# Binder variants against a *Treponema* zinc/iron-chelating domain-containing protein

Target sequence: MEAADDRRPFYSDGLHFQCQRCSFCCNGFPGVVLLSEDDLKRLSEWADVTPEQFILLYCRWVEDDSGVKYLSLREKHGNECIFWSEGCGAYEARPVQCSTYPFWTAVLKDETSWKNESCHCPGINKGPLRSREEIDAQFALYKNRRPITKQD

Starting minibinder: QKLSGLSKKKMRKMMRLAAAGSAEYLEEAEKFDGYSPEELVEISDEVFKEEAPEFGEAAMMRGLIRVHALFLRRLGEEFLEAVHDYFFNN

Co-folded model of the target and the binder:
Amino acid sequence: MEAADDRRPFYSDGLHFQCQRCSFCCNGFPGVVLLSEDDLKRLSEWADVTPEQFILLYCRWVEDDSGVKYLSLREKHGNECIFWSEGCGAYEARPVQCSTYPFWTAVLKDETSWKNESCHCPGINKGPLRSREEIDAQFALYKNRRPITKQD
Amino acid sequence: QKLSGLSKKKMRKMMRLAAAGSAEYLEEAEKFDGYSPEELVEISDEVFKEEAPEFGEAAMMRGLIRVHALFLRRLGEEFLEAVHDYFFNN
């Protein structure tokens, strides 16, 4: 019995999550879906189009407060993802941001953050138990992604 | 040109080929000479909505993207603008 146990994440015993096929995670986000180079490659190859064509058709540059521009998918009707149609039409090629939800920094910050997210995503606290190890693996994928920035 | 049953039938064939990964969809594009970019976007979206439940959402989405990329190559900026105006009306 060690003091280290007092610093375990709130999800050390796991969290329940199962996608309910609702539109929230694709249509309810106020932000953007940022693409890494690997995401762009995967989506472009999946659709058999060039990355340039994919960017022109379906992406936009989003500027942060520091003036850094990030490559994002475009949105329909405010927050609606361009690939939403009664489910994600690009599911097998999903950006890492999409495939790791809800195991993001902001959602896993503390139990309050997890609870707040459940007010928007009906899949939170539903379905199978996701172990701490599974959660940590998804969180690491999320944190280690490298969104594309605009460069010369 | 106005939307018609024949126009949708032609687009359906093209999109099913594209969704299946068949290069024959490239040849089907020739049947759309004279269609405006706006008509092409509208017809392809309508066909997507009709076909996706039976054919598969992911496969038909891939087909739609391939068709969009093809018409982008044929028609250039006018097609790109039509896609953006139709889907991203902000």

All structures and binding outcomes here are computed, and experiments might show something different.

## L72I and F87S

In the starting binder, the first template, Leu72 rests against target Gln53, Leu56 and Leu57, and Phe87 against target Lys76 and Ile82. Predicted binding strongly favors the template over this variant. No reliable pose emerges, perhaps because serine removes a hydrophobic ring while isoleucine reshapes another contact.

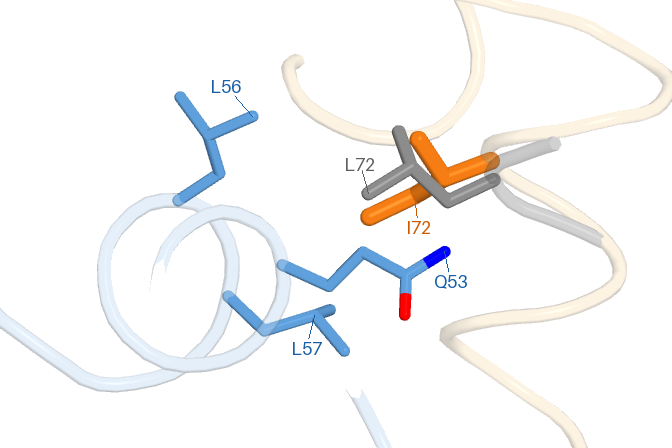
L72I beside target Gln53, Leu56 and Leu57, with the old side chain gray, the new one orange and target residues blue. These views use one predicted model apiece and draw its polar contacts as dashes; only those that persist from model to model count as bonds in the text.

## H68G and V83I

Binder His68 hydrogen-bonds to target Tyr58, and both it and binder Val83 touch target Leu57. The binding prediction is a large loss. Ile83 keeps its contact, but Gly68 only grazes Leu57. Glycine is the likelier cause, since it removes a side chain and tends to destabilize helices.

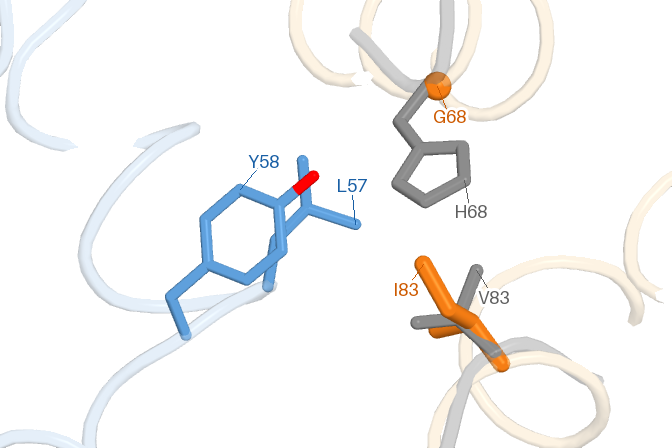
H68G and V83I near target Leu57 and Tyr58.

## F48W and R62V

Binder Phe48 touches target Ser85, while binder Arg62 meets Trp46 and Ala47 and forms a salt bridge with Glu92. Modelled binding weakens relative to the template. Trp48 adds contacts with target Phe83 and Trp84, while Val62 keeps the packing but loses the bridge. Either replacement could be responsible.

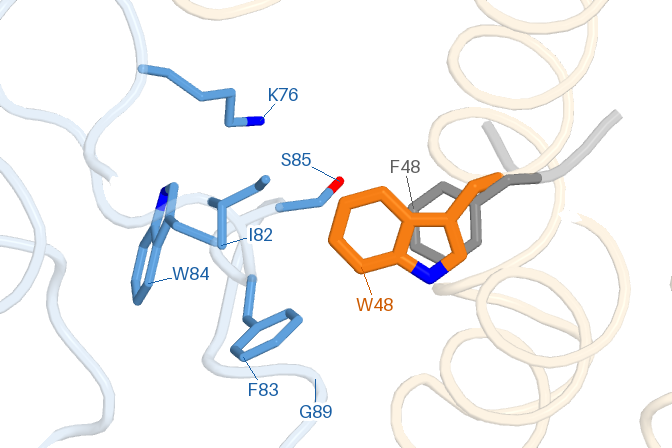
F48W near target Phe83, Trp84 and Ser85.

## M61F and R66E

Binder Met61 lies against target Trp46, Phe83 and Gly89, and binder Arg66 hydrogen-bonds to the Ala47 backbone. In the predictions, these replacements appear to compromise binding severely. The pose becomes uncertain. A rigid ring may not fit where flexible methionine does, and glutamate brings negative charge near target Asp48.

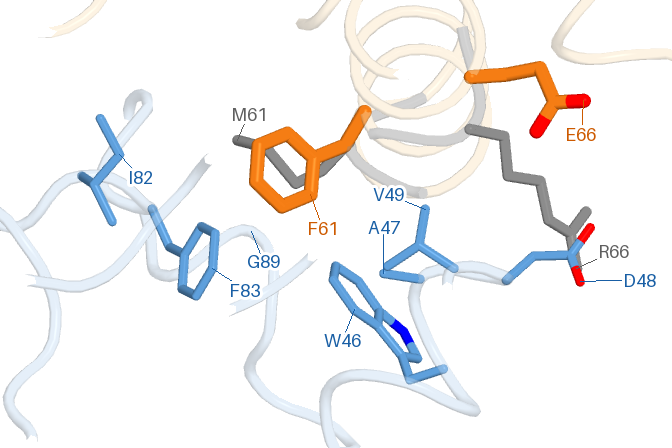
M61F and R66E with target Trp46, Ala47, Asp48 and Phe83.

## E57R and V83F

Binder Glu57 hydrogen-bonds to target Ser85, and binder Val83 touches target Leu57. Against the template, the predicted advantage goes to the variant, which becomes the new template.

Arg57 hydrogen-bonds to the backbone of target Ser85 and Glu86 and lies along that loop to Gly89. Binder Phe83 reaches both Leu57 and Tyr58 on the target. Arginine plausibly suits an acidic loop offering carbonyl oxygens, and the ring covers more hydrophobic surface, though their contributions cannot be separated.

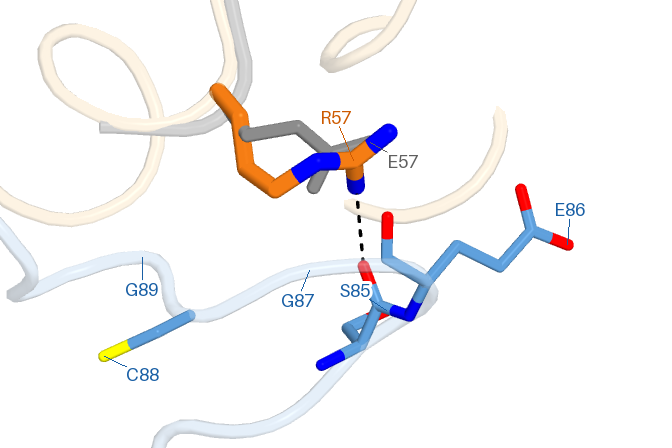
E57R beside target Ser85 through Gly89.

## H68R and L72S

Binder His68 bonds to target Tyr58, while binder Leu72 covers Gln53, Leu56 and Leu57. The computed result is a steep loss of binding. Arg68 makes only glancing contact, and Ser72 hydrogen-bonds to target Gln53 but leaves both leucines. That bond probably cannot replace the hydrophobic packing.

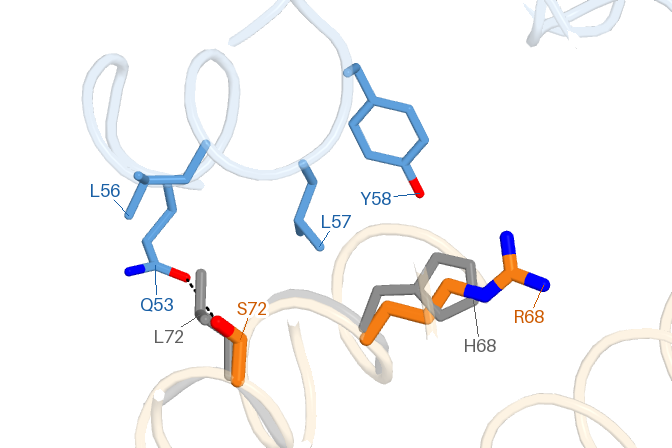
H68R and L72S with target Gln53, Leu56, Leu57 and Tyr58.

## A58S and F88Y

Binder Ala58 skims target Trp46, Gly89 and Glu92, and binder Phe88 rests on Arg74, Glu75 and Ile82. Predicted binding improves, and both replacements enter the template.

Ser58 hydrogen-bonds to the target Gly89 backbone, while Tyr88 gives up the old contacts and just brushes His77. Binder Phe79 gains contact with target Leu57 and binder Phe83 with Ile82, although the Arg62 salt bridge disappears. The new hydrogen bond and this repacking may explain the gain.

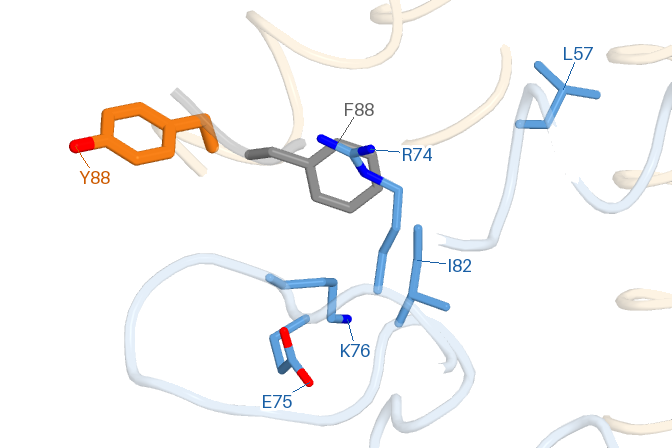
F88Y near target Arg74, Glu75, Lys76 and Ile82.

## R62L and A69Q

Binder Arg62 now touches only target Trp46, and binder Ala69 sits against Val49 and Gln53. These replacements are predicted to compromise binding. Leu62 adds target Ala47, but Gln69 keeps only Val49, and binder Ile65 and Leu72 lose contacts. The longer side chain at 69 may push the helix away.

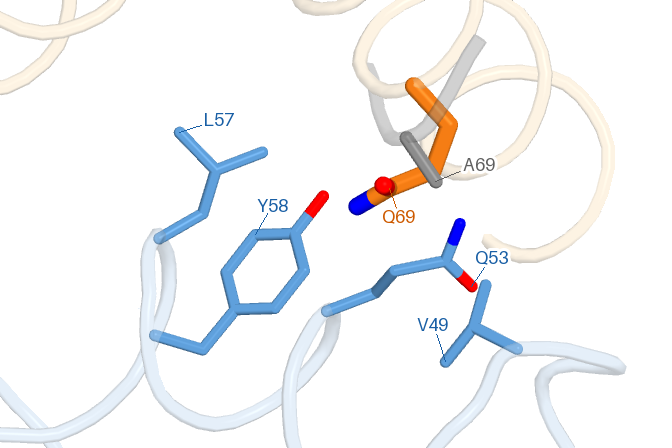
A69Q with target Val49, Gln53, Leu57 and Tyr58.

## R66Y and F83V

Binder Arg66 bonds to the target Ala47 backbone, and binder Phe83 spans Leu57, Tyr58 and Ile82. The template holds a wide predicted advantage. The variant has no dependable pose. Since the starting design docks with Val83, suspicion falls on Tyr66, though losing the ring at 83 may contribute.

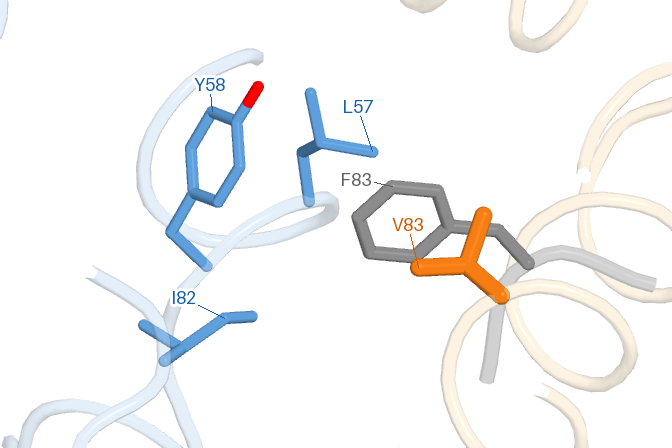
F83V beside target Leu57, Tyr58 and Ile82.

## A69H and L72V

Binder Ala69 meets target Val49 and Gln53, next to binder Leu72 on Gln53, Leu56 and Leu57. The model calls a loss of binding. His69 keeps alanine's partners, but Val72 reaches only Leu57, and binder Phe79 and Phe83 each lose contact area. Valine may be too short, or histidine too bulky.

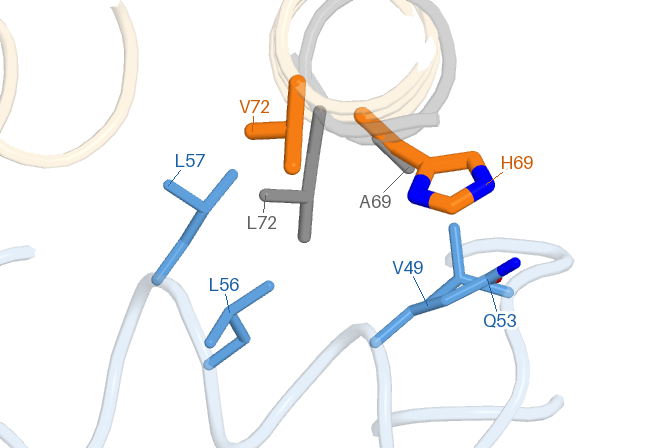
A69H and L72V with target Val49, Gln53, Leu56 and Leu57.

## R62I and H68F

Binder Arg62 leans on target Trp46, and binder His68 bonds to Tyr58. Computed binding is weaker than the template's. Ile62 retains Trp46, but Phe68 cannot make the hydrogen bond and scarcely meets the target. Binder Phe79 and Leu80 also leave target Leu57, suggesting that the larger ring disturbs nearby packing.

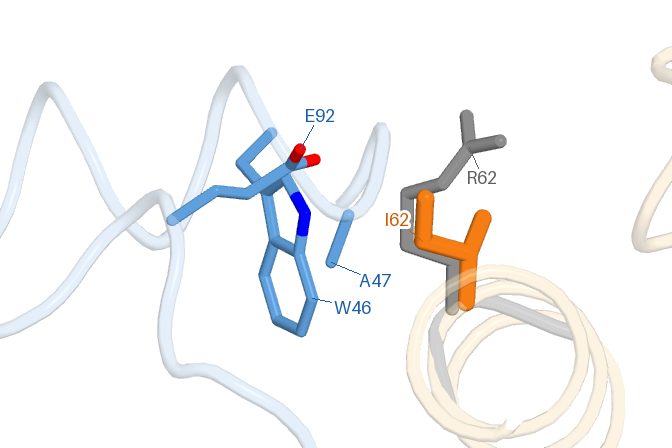
R62I near target Trp46, Ala47 and Glu92.

## R57L and R66M

Binder Arg57 bonds to the backbone of target Ser85 and Glu86, and binder Arg66 to that of Ala47. The predictions suggest that this pair badly compromises binding. The pose shifts, and neither new residue holds a lasting contact. Neither side chain can donate hydrogen bonds, so two anchors are probably lost together.

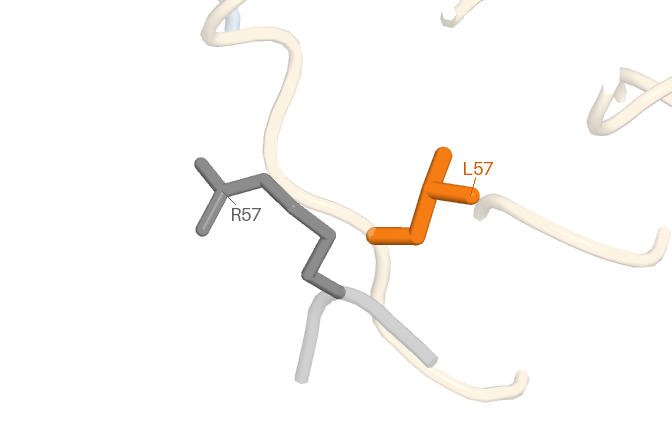
R57L, with the old binder laid onto the new pose and no target residue close enough to draw.

## K49R and Y88W

Binder Lys49 lightly touches target Ser85, as binder Tyr88 does His77. The predicted comparison is a tie, and the template stays. Arg49 remains peripheral, and Trp88 hydrogen-bonds to target His77 through backbone. Both side chains seem to matter little here.

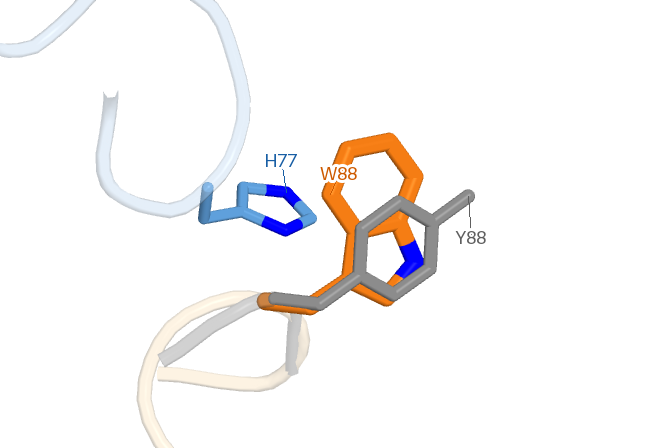
Y88W beside target His77.

## R62S and F79Y

Binder Arg62 contacts target Trp46, and binder Phe79 contacts Leu57. The binding prediction is essentially no change, so the template is kept. Ser62 still touches Trp46, while Tyr79 has no persistent partner. Binder His68 trades its Tyr58 hydrogen bond for contact with target Leu57, suggesting that this bond is not essential.

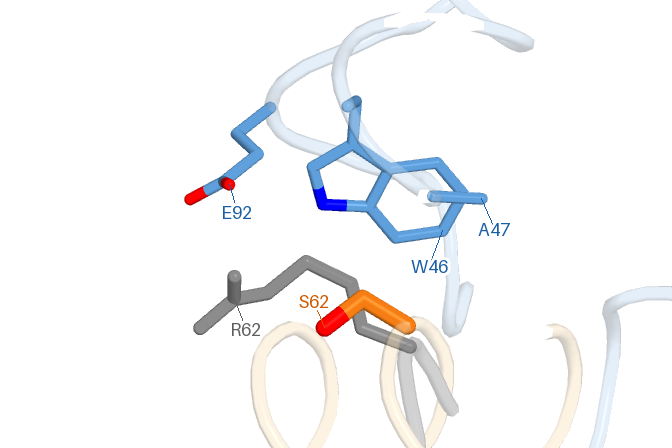
R62S near target Trp46, Ala47 and Glu92.

## R57K and I65A

Binder Arg57 follows the target's Ser85 loop, and binder Ile65 nestles among target Trp46, Ala47, Val49, Tyr58 and Phe83. Expected binding falls below the template's. Lys57 preserves the backbone hydrogen bonds with less packing, whereas Ala65 retains only Tyr58. Emptying that hydrophobic site is the likelier cause.

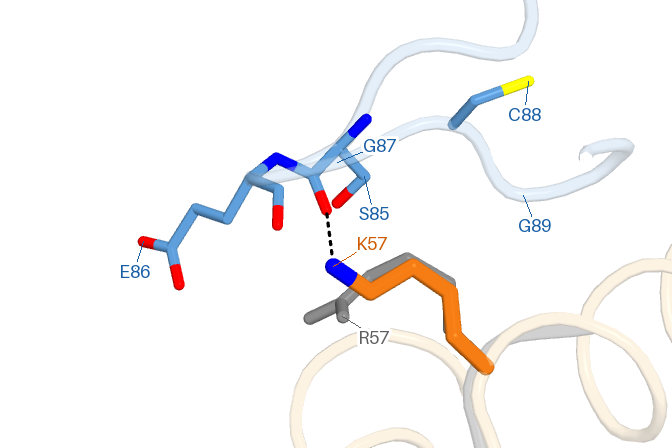
R57K beside target Ser85 through Gly89.

## What the predictions favor

The best design carries E57R, A58S, V83F and F88Y, and is predicted to bind far better than the start, with a confidently modelled interface.

Final sequence: QKLSGLSKKKMRKMMRLAAAGSAEYLEEAEKFDGYSPEELVEISDEVFKEEAPEFGRSAMMRGLIRVHALFLRRLGEEFLEAFHDYFYNN

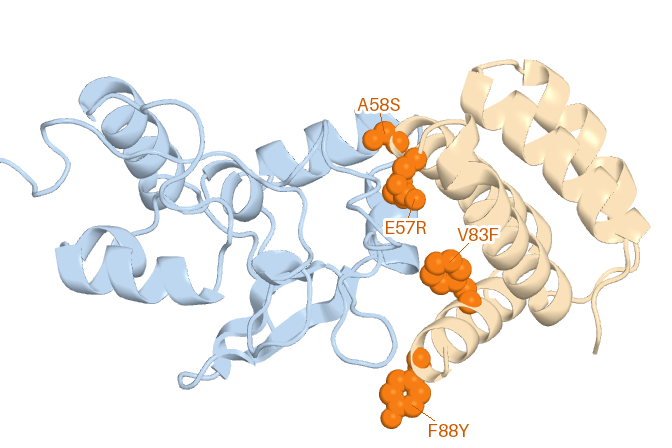
The final complex, with the target pale blue, the binder pale orange and changed side chains as orange spheres.

Every variant pairs two replacements, so preferences at single positions are inferences. The predictions favor a hydrophobic core on the binder's fourth and fifth helices. Binder Met61 and Ile65 cover the patch around target Trp46 and Phe83. Binder Leu72, Leu80 and an aromatic ring at 83 surround target Leu57, and binder Phe87 rests on Lys76. Binder position 69 seems best kept small, and 68 as histidine.

Around this core, they favor hydrogen bonds to the target's backbone: binder Arg57 to Ser85 and Glu86, Ser58 to Gly89, Arg66 to Ala47, and His84 to Leu56 and Leu57.

Binder positions 49, 79 and 88 appear to tolerate conservative replacements. Position 62 accepts serine, although every variant with a branched hydrophobic residue there is predicted to lose ground. The changes to avoid are shrinking binder Ile65 or Leu72, enlarging Ala69, and replacing His68 or Arg66.